# Fitting a minibinder to a DUF2383 domain

The surface covered by the starting binder was largely nonpolar: a helical stretch rich in leucine and methionine, with a lysine at its edge, and a neighbouring patch of mixed greasy and acidic side chains. It belonged to a DUF2383 domain-containing protein from a Bacillota bacterium. All structures here were computed, and the effects on binding, however believable, were predicted and never measured.

Target sequence: MQPKDQRGQNAAERDNTELLKDIYQDAKMGEETLKTLLKTIESGQIKSDLQAQMAGYAAFYGKAQKELAKLHADPEEVGPLTKASSYLGVKMNAMLDRSPSHVAEMTIEGSTMGIVSTTESLNRHPEAGREAKRLANDVLAFEQENIERMKHYL

Starting binder, 64 residues: MKLTEEEKERYLREMREAARKGDLEKVVAIAGEVVDIMEESGDVDKELLRKLLFTLLFGQRAFR

In silico complex, binder last:
């Protein structure tokens, strides 16, 4: 094993890479989920708000991917929702009451899970670099803003 | 025919476990089976359906 300074550097490198991968995966999953959900929403301000959230998720995984590239690391691929899961998502949502309040409830729950998972990742990766931690905290703020915006539709 | 409350709980438990394991094929298979049963019976349990939809859409984030 390496000297103690090298061991600490390896832990910091591992934490940094793993936090960035978690951010990438969470944001990518958020975008894919909203893409599927949006297929069932025809119009209204809630559609515009969710489109903005989807664009925000895309910006976050783009930033995470850029940071990973600087580390010569690749993000782990997030398997896209299959045609079957996308079809089922649309079909199931059509069988539900498609009121804005039901859509808002689900997306609030999704954002809450994103906050939990990102906070857990921060705690698991205390040696992550300043930029990765800043990005994670920006994701937390984004998710909190998403929740507040969706509450208007309840 | 109609889903019993016991069957609903079993399907949800199994789907959540599959999501935890990252077994997306099983998540989709369970969701499809439950949707087919509800459609054929005409008895749509919207609360169950919402929980299944949440697991399908958000389960990967929830159980990483």
């Amino acid at each position: 094993m390496q000297p103690k300074d090298q061991r600490g550097q390896n832990a910091a490198e591992r934490d940094n890479t793993e936090l960035l991968k978690d951010i990438y995966q969470d944001a990518k999953m958020g975008e894919e989920t909203l893409k599927t959900l949006l297929k069932t929403i025809e119009s209204g301000q809630i559609k515009s708000d969710l489109q903005a959230q989807m664009a925000g998720y895309a910006a976050f995984y783009g930033k995470a991917q850029k940071e990973l590239a600087k580390l010569h690391a690749d993000p782990e691929e997030v398997g896209p929702l299959t045609k079957a899961s996308s079809y089922l998502g649309v079909k199931m949502n059509a069988m539900l009451d498609r009121s804005p309040s039901h859509v808002a409830e689900m997306t609030i729950e999704g954002s809450t899970m994103g906050i939990v998972s990102t906070t857990e990742s921060l705690n698991r990766h205390p040696e992550a670099g300043r930029e990765a931690k800043r990005l994670a905290n920006d994701v937390l703020a984004f998710e909190q803003e998403n929740i507040e915006r969706m509450k208007h539709y309840l | 025919m109609k889903l019993t409350e016991e069957e609903k709980e079993r399907y949800l438990r199994e789907m959540r476990e599959a999501a935890r394991k990252g077994d997306l094929e099983k998540v989709v298979a369970i969701a499809g089976e439950v949707v087919d049963i509800m459609e054929e019976s005409g008895d749509v349990d919207k609360e169950l359906l919402r929980k299944l939809l949440f697991t399908l859409l958000f389960g990967q984030r929830a159980f990483r």

The binder's second and third helices lay against target residues Ala84 to Leu96, and the end of the third reached toward target Met29, Thr33 and Met113. Each mutant was built on the current lead, the best design up to that point, and compared with it.

## The end of the third helix

The first mutant was Q60R/R61Y. Binder Gln60 had grazed target Met29, Val78 and Gly79, while Arg61 had formed salt bridges with target Asp26 and Glu143, rested on Met29 and hydrogen-bonded to the Gly110 backbone. Predicted affinity hardly moved, and the starting design stayed. Arg60 lay on Met29, and Tyr61 on Asp26, Met29, Met113 and Ser117, so added packing may have offset the lost polar bonds.

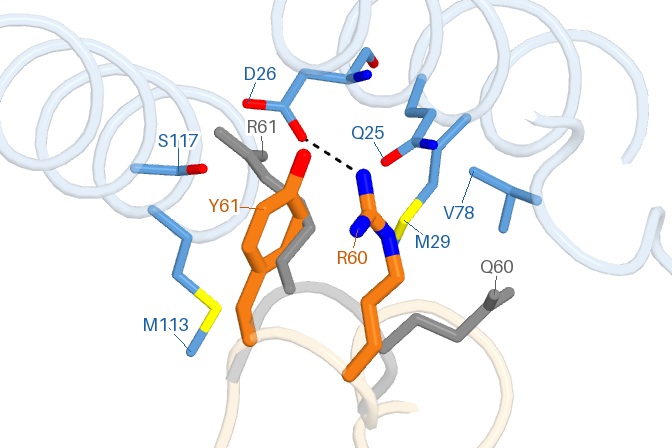
Q60R/R61Y near target Asp26, Met29, Met113 and Ser117, with the old binder laid onto the new pose, old side chains in gray, new ones in orange and target residues in blue. In every panel, a dashed line is a polar contact in that particular model; the description keeps to bonds found in a majority of the models.

Q60K changed only the loosely placed Gln60. The predicted effect was neutral, and the edit was not kept. Lys60 also settled on target Met29, apparently to little benefit.

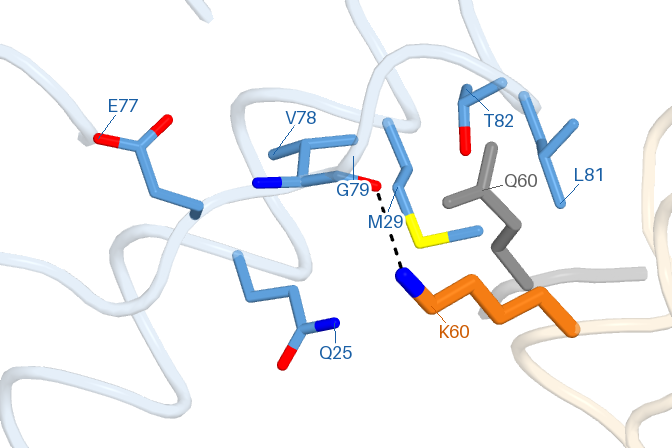
Q60K near target Met29, Val78 and Gly79.

F63H/R64Q altered the binder's tip, where Phe63 had no steady contact and Arg64 just brushed target Met29. The calculation favored this mutant, which became the current lead. His63 grazed target Leu81, and Gln64 had no lasting partner. The whole pose shifted: binder Leu24 and Val28 met Leu81, and Val28 reached Leu88, while Leu53 left Met92 and Leu56 left Ser85. The gain probably came from this reseating, though neither edit could be credited alone.

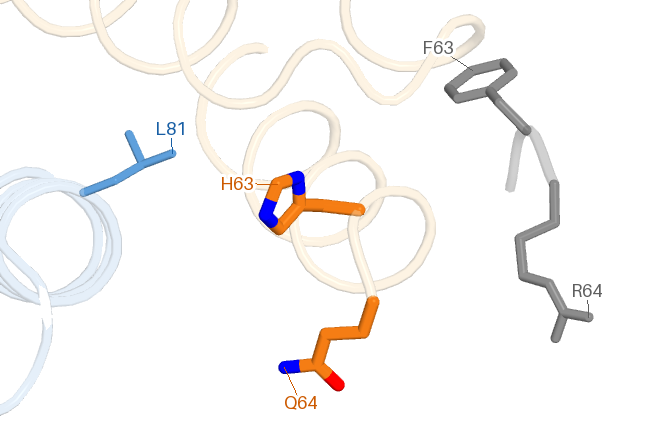
F63H/R64Q near target Leu81, with the old binder laid onto the new pose.

## Along the target helix, from Leu81 to Leu96

L24P/E25D/K46N/R50N touched both ends of the site. Binder Leu24 had rested on target Leu81, with Glu25 barely reaching it; Lys46 and Arg50 had lain against Leu96, and Lys46 had bonded to its backbone. Predicted affinity fell sharply, and no reliable pose emerged. Proline can disrupt a helix, and asparagine offers less reach than lysine or arginine, so either end could have suffered.

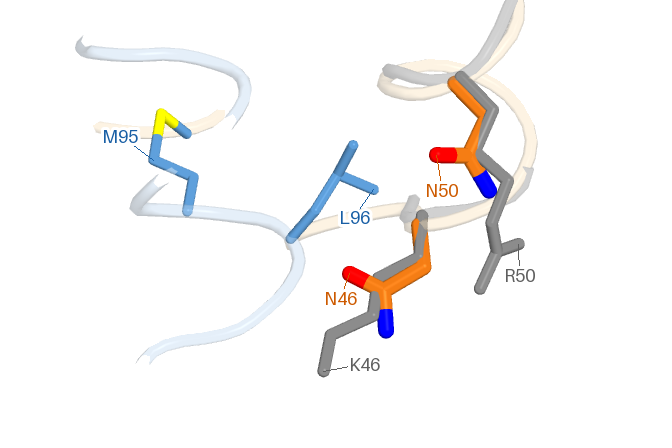
K46N and R50N near target Met95 and Leu96, with the mutant laid onto the earlier pose.

Next came L24M/G32I/E39W/V44K. Besides the contact of Leu24 with target Leu81, binder Gly32 had skimmed Leu88, Glu39 had paired with Lys91 and touched Met95, and Val44 had rested on Met95. The mutant was strongly disfavored by the calculation and could not be placed with confidence. Added bulk at 32 and 39, or a charge beside the greasy Met95, might have been responsible.

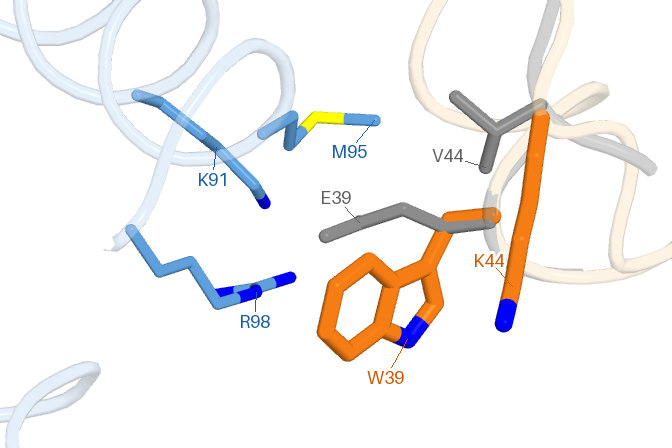
E39W and V44K near target Lys91, Met95 and Arg98, with the mutant laid onto the earlier pose.

V35Y/E39Q/L49R/L56N changed the middle of the interface. Binder Val35 had touched target Lys91, Met92 and Met95; Glu39, Lys91 and Met95; Leu49, Met92, Met95 and Leu96; and Leu56, Leu88 and Met92. The modelled interaction got far weaker, with no dependable pose. Burying charged or polar groups against leucine and methionine costs their contact with water, a likely part of the explanation.

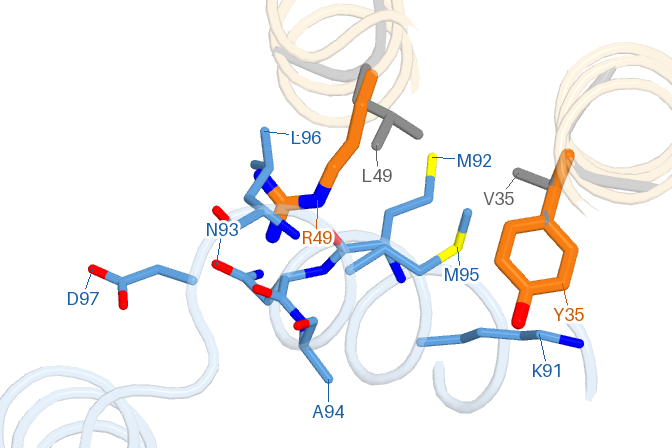
V35Y and L49R near target Lys91, Met92, Met95 and Leu96, with the mutant laid onto the earlier pose.

In R50Y/L53M, the outgoing Arg50 had leaned on target Leu96 and Leu53 on Gly89. The predicted effect was strongly negative. Without a trustworthy pose the cause stayed unclear, although the result suggested that nonpolar character was no substitute for fit. The current lead survived all of these mutants.

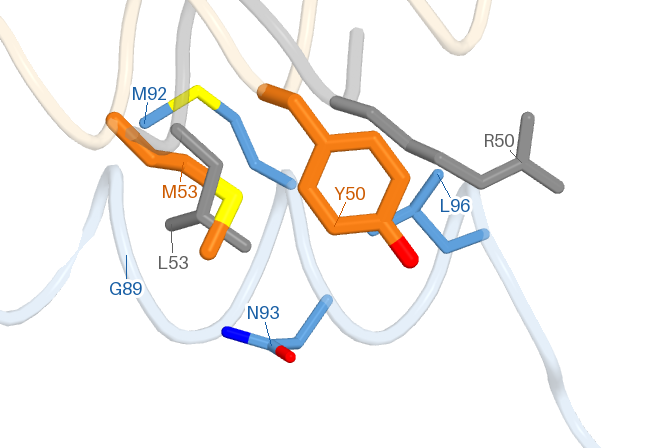
R50Y/L53M near target Gly89, Met92, Asn93 and Leu96.

## Around Leu81, Leu88 and Met95

L24F put an aromatic ring where binder Leu24 had met target Leu81. Predicted affinity fell, and the mutant was dropped. The pose shifted and left Phe24 without a steady contact. Binder Leu53 gained target Met92, Asn93 and Met106, but Val28 lost Leu81 and Leu88, and Lys46 lost its bond to Leu96, evidently a poor exchange.

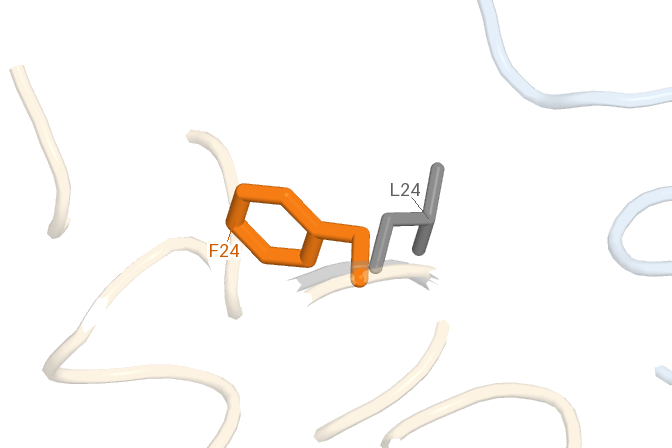
L24F, with the old binder laid onto the new pose and no target residue near enough to draw.

L24F/R61A paired the same replacement of Leu24 with an edit at Arg61, which had no steady contact in the current lead. The modelled interaction got stronger, and both edits were carried forward. Phe24 now covered target Leu81 and Ser85, although binder Val28 lost Leu88. Ala61 had no lasting contact, yet it alone distinguished this mutant from the previous one. Removing the arginine may have favored a pose that suited the ring; the contacts did not show how.

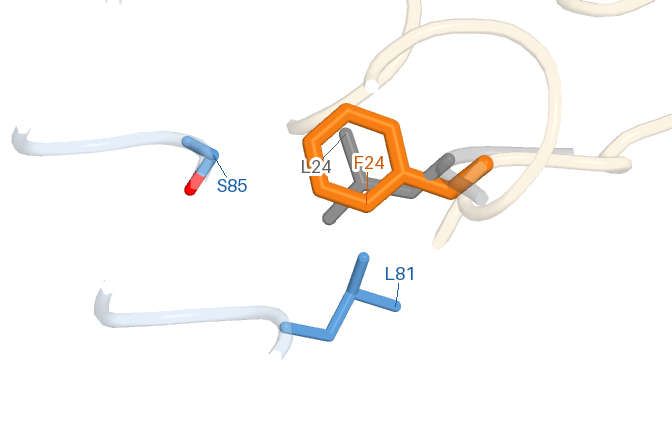
L24F, in the L24F/R61A mutant, near target Leu81 and Ser85.

V44L/R50F replaced binder Val44, which sat on target Met95, and Arg50, which sat on Leu96. The calculation disfavored the pair, and it was discarded. Leu44 and Phe50 only skimmed those same partners, suggesting that their shapes fitted less well.

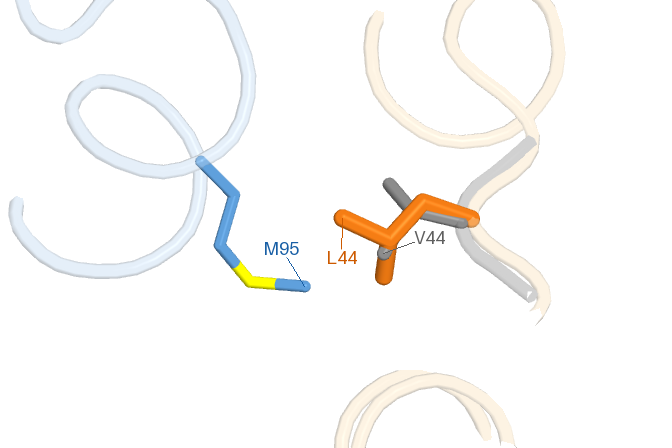
V44L near target Met95.

In M1S/K21E/A31V/G59S, only binder Ala31 had been touching the target, lightly, at Leu88. Predicted affinity rose, making this the current lead. Val31 pressed against Leu88 and Met92, while binder Val28 lost Ser85 and Val35 lost Met95. Filling a nonpolar gap was a plausible reason, but the other edits, still without steady contacts, could have helped through charge or folding.

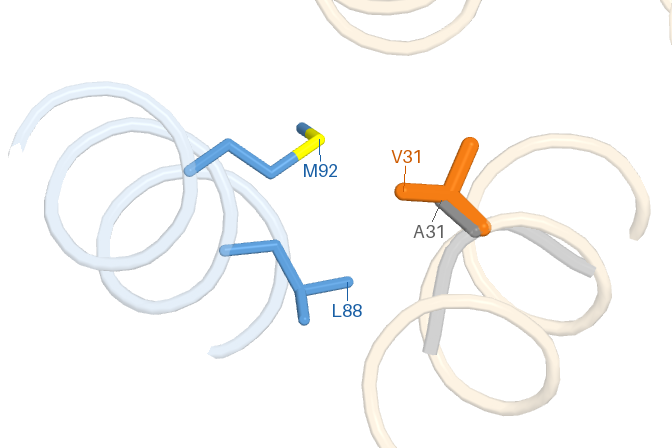
A31V near target Leu88 and Met92.

## The margins at Ser85 and Leu96

K46Q/Q60P replaced two hydrogen-bonding residues: binder Lys46, which bonded to the backbone of target Leu96 and lay against it, and Gln60, which by now bonded to Ser85. The predicted effect was severely negative, so the current lead stood. No convincing pose was found. Both bonds were at risk, and proline may also have distorted the third helix.

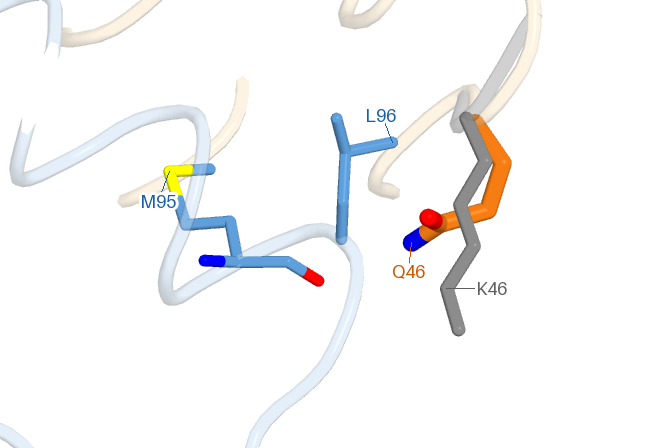
K46Q near target Met95 and Leu96, with the mutant laid onto the earlier pose.

E25A/V28W changed binder Glu25, then resting on target Leu81, and Val28, on Leu81 and Ala84. Predicted affinity dropped steeply, and this mutant too was set aside with its pose uncertain. Tryptophan may have been too large, or the loss of Glu25 may have mattered.

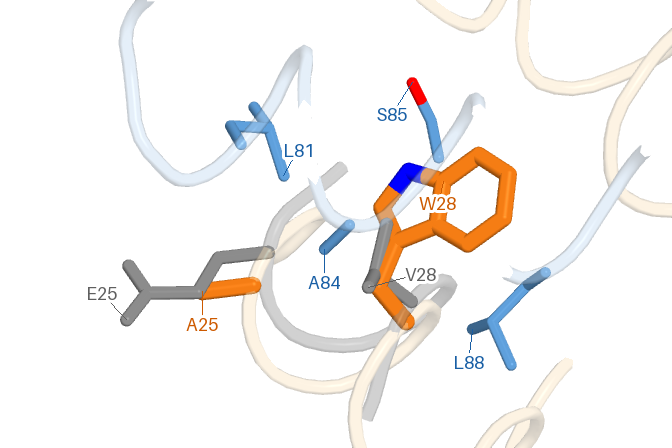
E25A/V28W near target Leu81, Ala84, Ser85 and Leu88.

E25L/Q60I made two polar residues greasy: Glu25, on target Leu81, and Gln60, bonded to Ser85. The modelled interaction weakened, and neither edit was retained. Leu25 scarcely reached Leu81, and Ile60 touched Ser85 but had no side-chain group to bond with it. Binder Phe24 also lost Ser85, Val28 lost Ala84 and Leu56 lost Leu88, suggesting a general loosening.

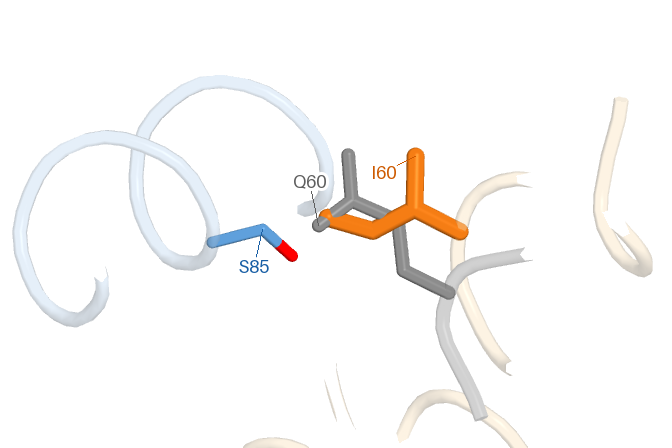
Q60I near target Ser85.

V28F/G32Q/V44Q/K46R followed. Binder Val28 had contacted target Leu81 and Ala84, Gly32 had brushed Leu88, Val44 had covered Met95, and Lys46 had bonded to Leu96. The calculation heavily disfavored it, leaving the current lead in place. Phe28 spread over Leu81, Ala84, Ser85 and Leu88, Gln32 met Leu88, and binder Glu39 packed against Lys91. However, Gln44 let go of Met95, Arg46 touched Leu96 without the bond, and binder Leu49 lost Met92. Those losses probably outweighed the new contacts.

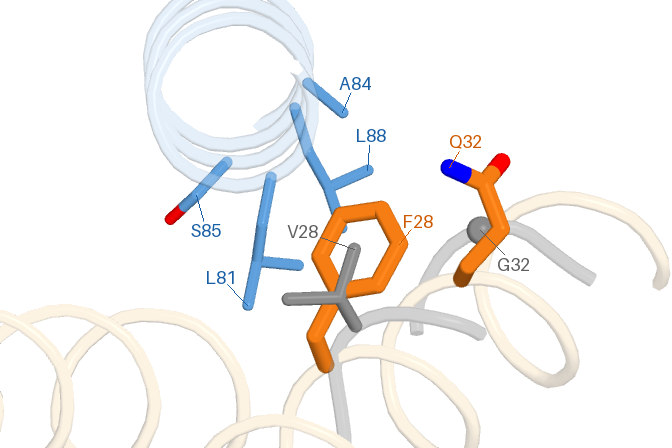
V28F and G32Q near target Leu81, Ala84, Ser85 and Leu88.

## Beside Asn93, Lys91 and Leu88

L57R replaced a binder leucine that had no steady contact in the current lead. The predicted effect was positive, and the mutant took over as lead. Arg57 only grazed target Asn93, too little to explain the gain. An exposed position may simply have suited a charged residue better.

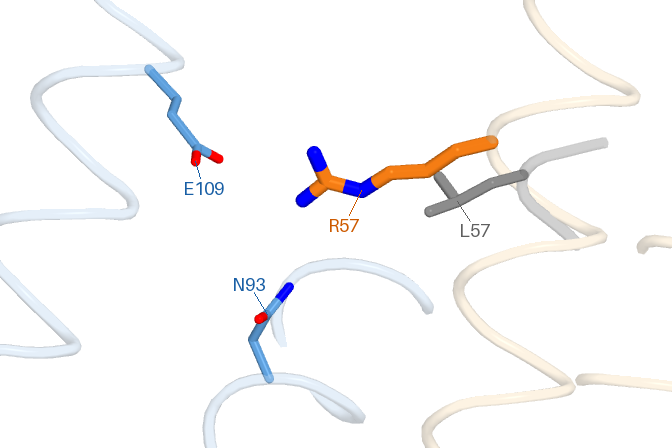
L57R near target Asn93 and Glu109.

D36E/E39K changed binder Asp36, which barely reached target Lys91, and Glu39, its salt-bridge partner. Predicted affinity was about unchanged, and the edits were not adopted. Glu36 had no steady contact, Lys39 put a like charge near Lys91, and binder Val28 and Val35 lost Ala84 and Lys91, respectively. The salt bridge seemed to contribute little, perhaps because water screened it.

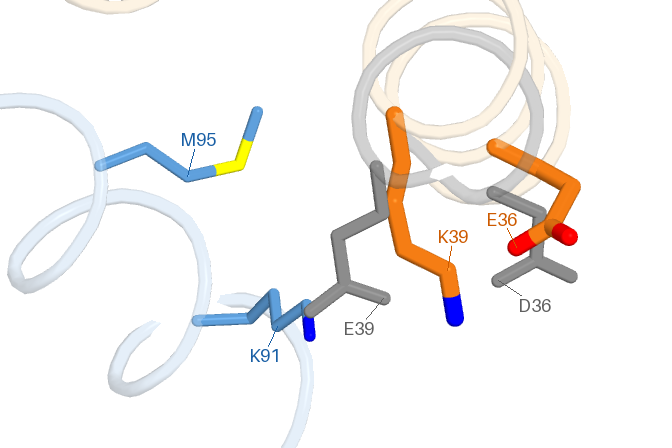
D36E/E39K near target Lys91 and Met95.

V28F/G32A/D36L/V44I replaced binder Val28, on target Leu81 and Ala84; Gly32 and Asp36, just touching Leu88 and Lys91; and Val44, on Met95. The calculation showed no real preference, and the current lead remained. Phe28 again spanned Leu81 to Leu88, Ala32 brushed Leu88, Leu36 had no steady partner, and Ile44 kept hold of Met95. Binder Val35 traded Lys91 for Leu88. Phe28 could thus be accommodated, which pointed toward its companions in the earlier V28F mutant.

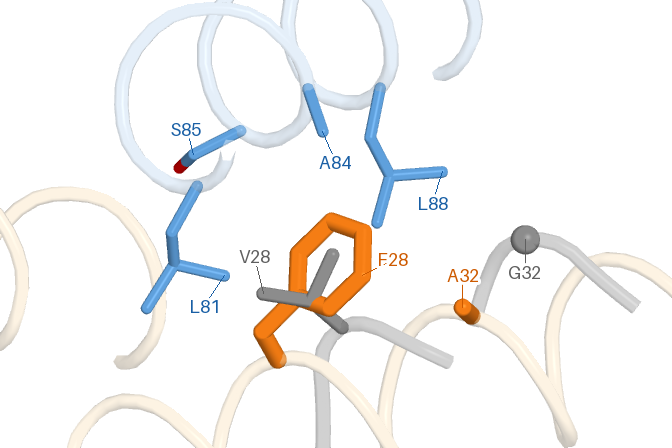
V28F and G32A near target Leu81, Ala84, Ser85 and Leu88.

## The whole interface

The best design was the L57R mutant, which carried M1S/K21E/L24F/A31V/L57R/G59S/R61A/F63H/R64Q. Its modelled interaction was far stronger than the starting design's, with a confidently predicted interface.

Final binder: SKLTEEEKERYLREMREAAREGDFEKVVAIVGEVVDIMEESGDVDKELLRKLLFTLRFSQAAHQ

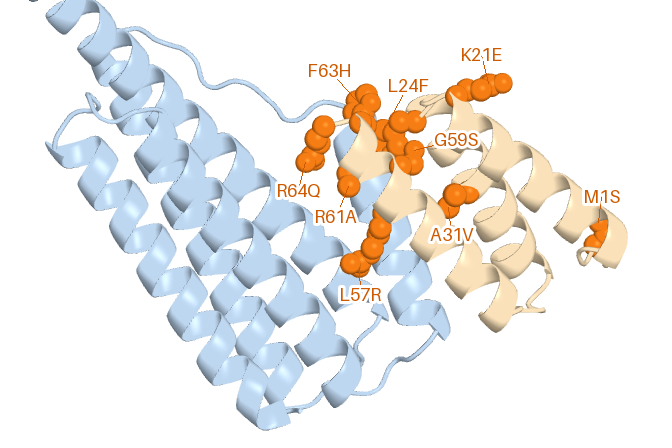
The final complex, with the target in pale blue, the binder in pale orange and side chains that differ from the start as orange spheres.

The predictions favored a close-fitting nonpolar cover over the target helix from Leu81 to Leu96. Binder Phe24, when accompanied by Ala61, and Val28 covered the Leu81 end. Val31 met Leu88 and Met92, which was also covered by Val35 and the leucines at 49, 52 and 53. Leu56 lay on Ser85, and a branched valine or isoleucine at 44 suited Met95.

At the margins, the calculations favored keeping long polar side chains: Glu25 on target Leu81, Gln60 bonded to Ser85, and Lys46 and Arg50 at Leu96. Arginine was preferred to leucine at 57, whereas the salt bridge from Glu39 to Lys91 appeared dispensable.

The predictions argued against helical prolines, polar residues at 44, 49 or 56, aromatics at 50, tryptophan at 28 and anything much larger than alanine at 32. These warnings came from combined edits, so each remained an inference about the individual position.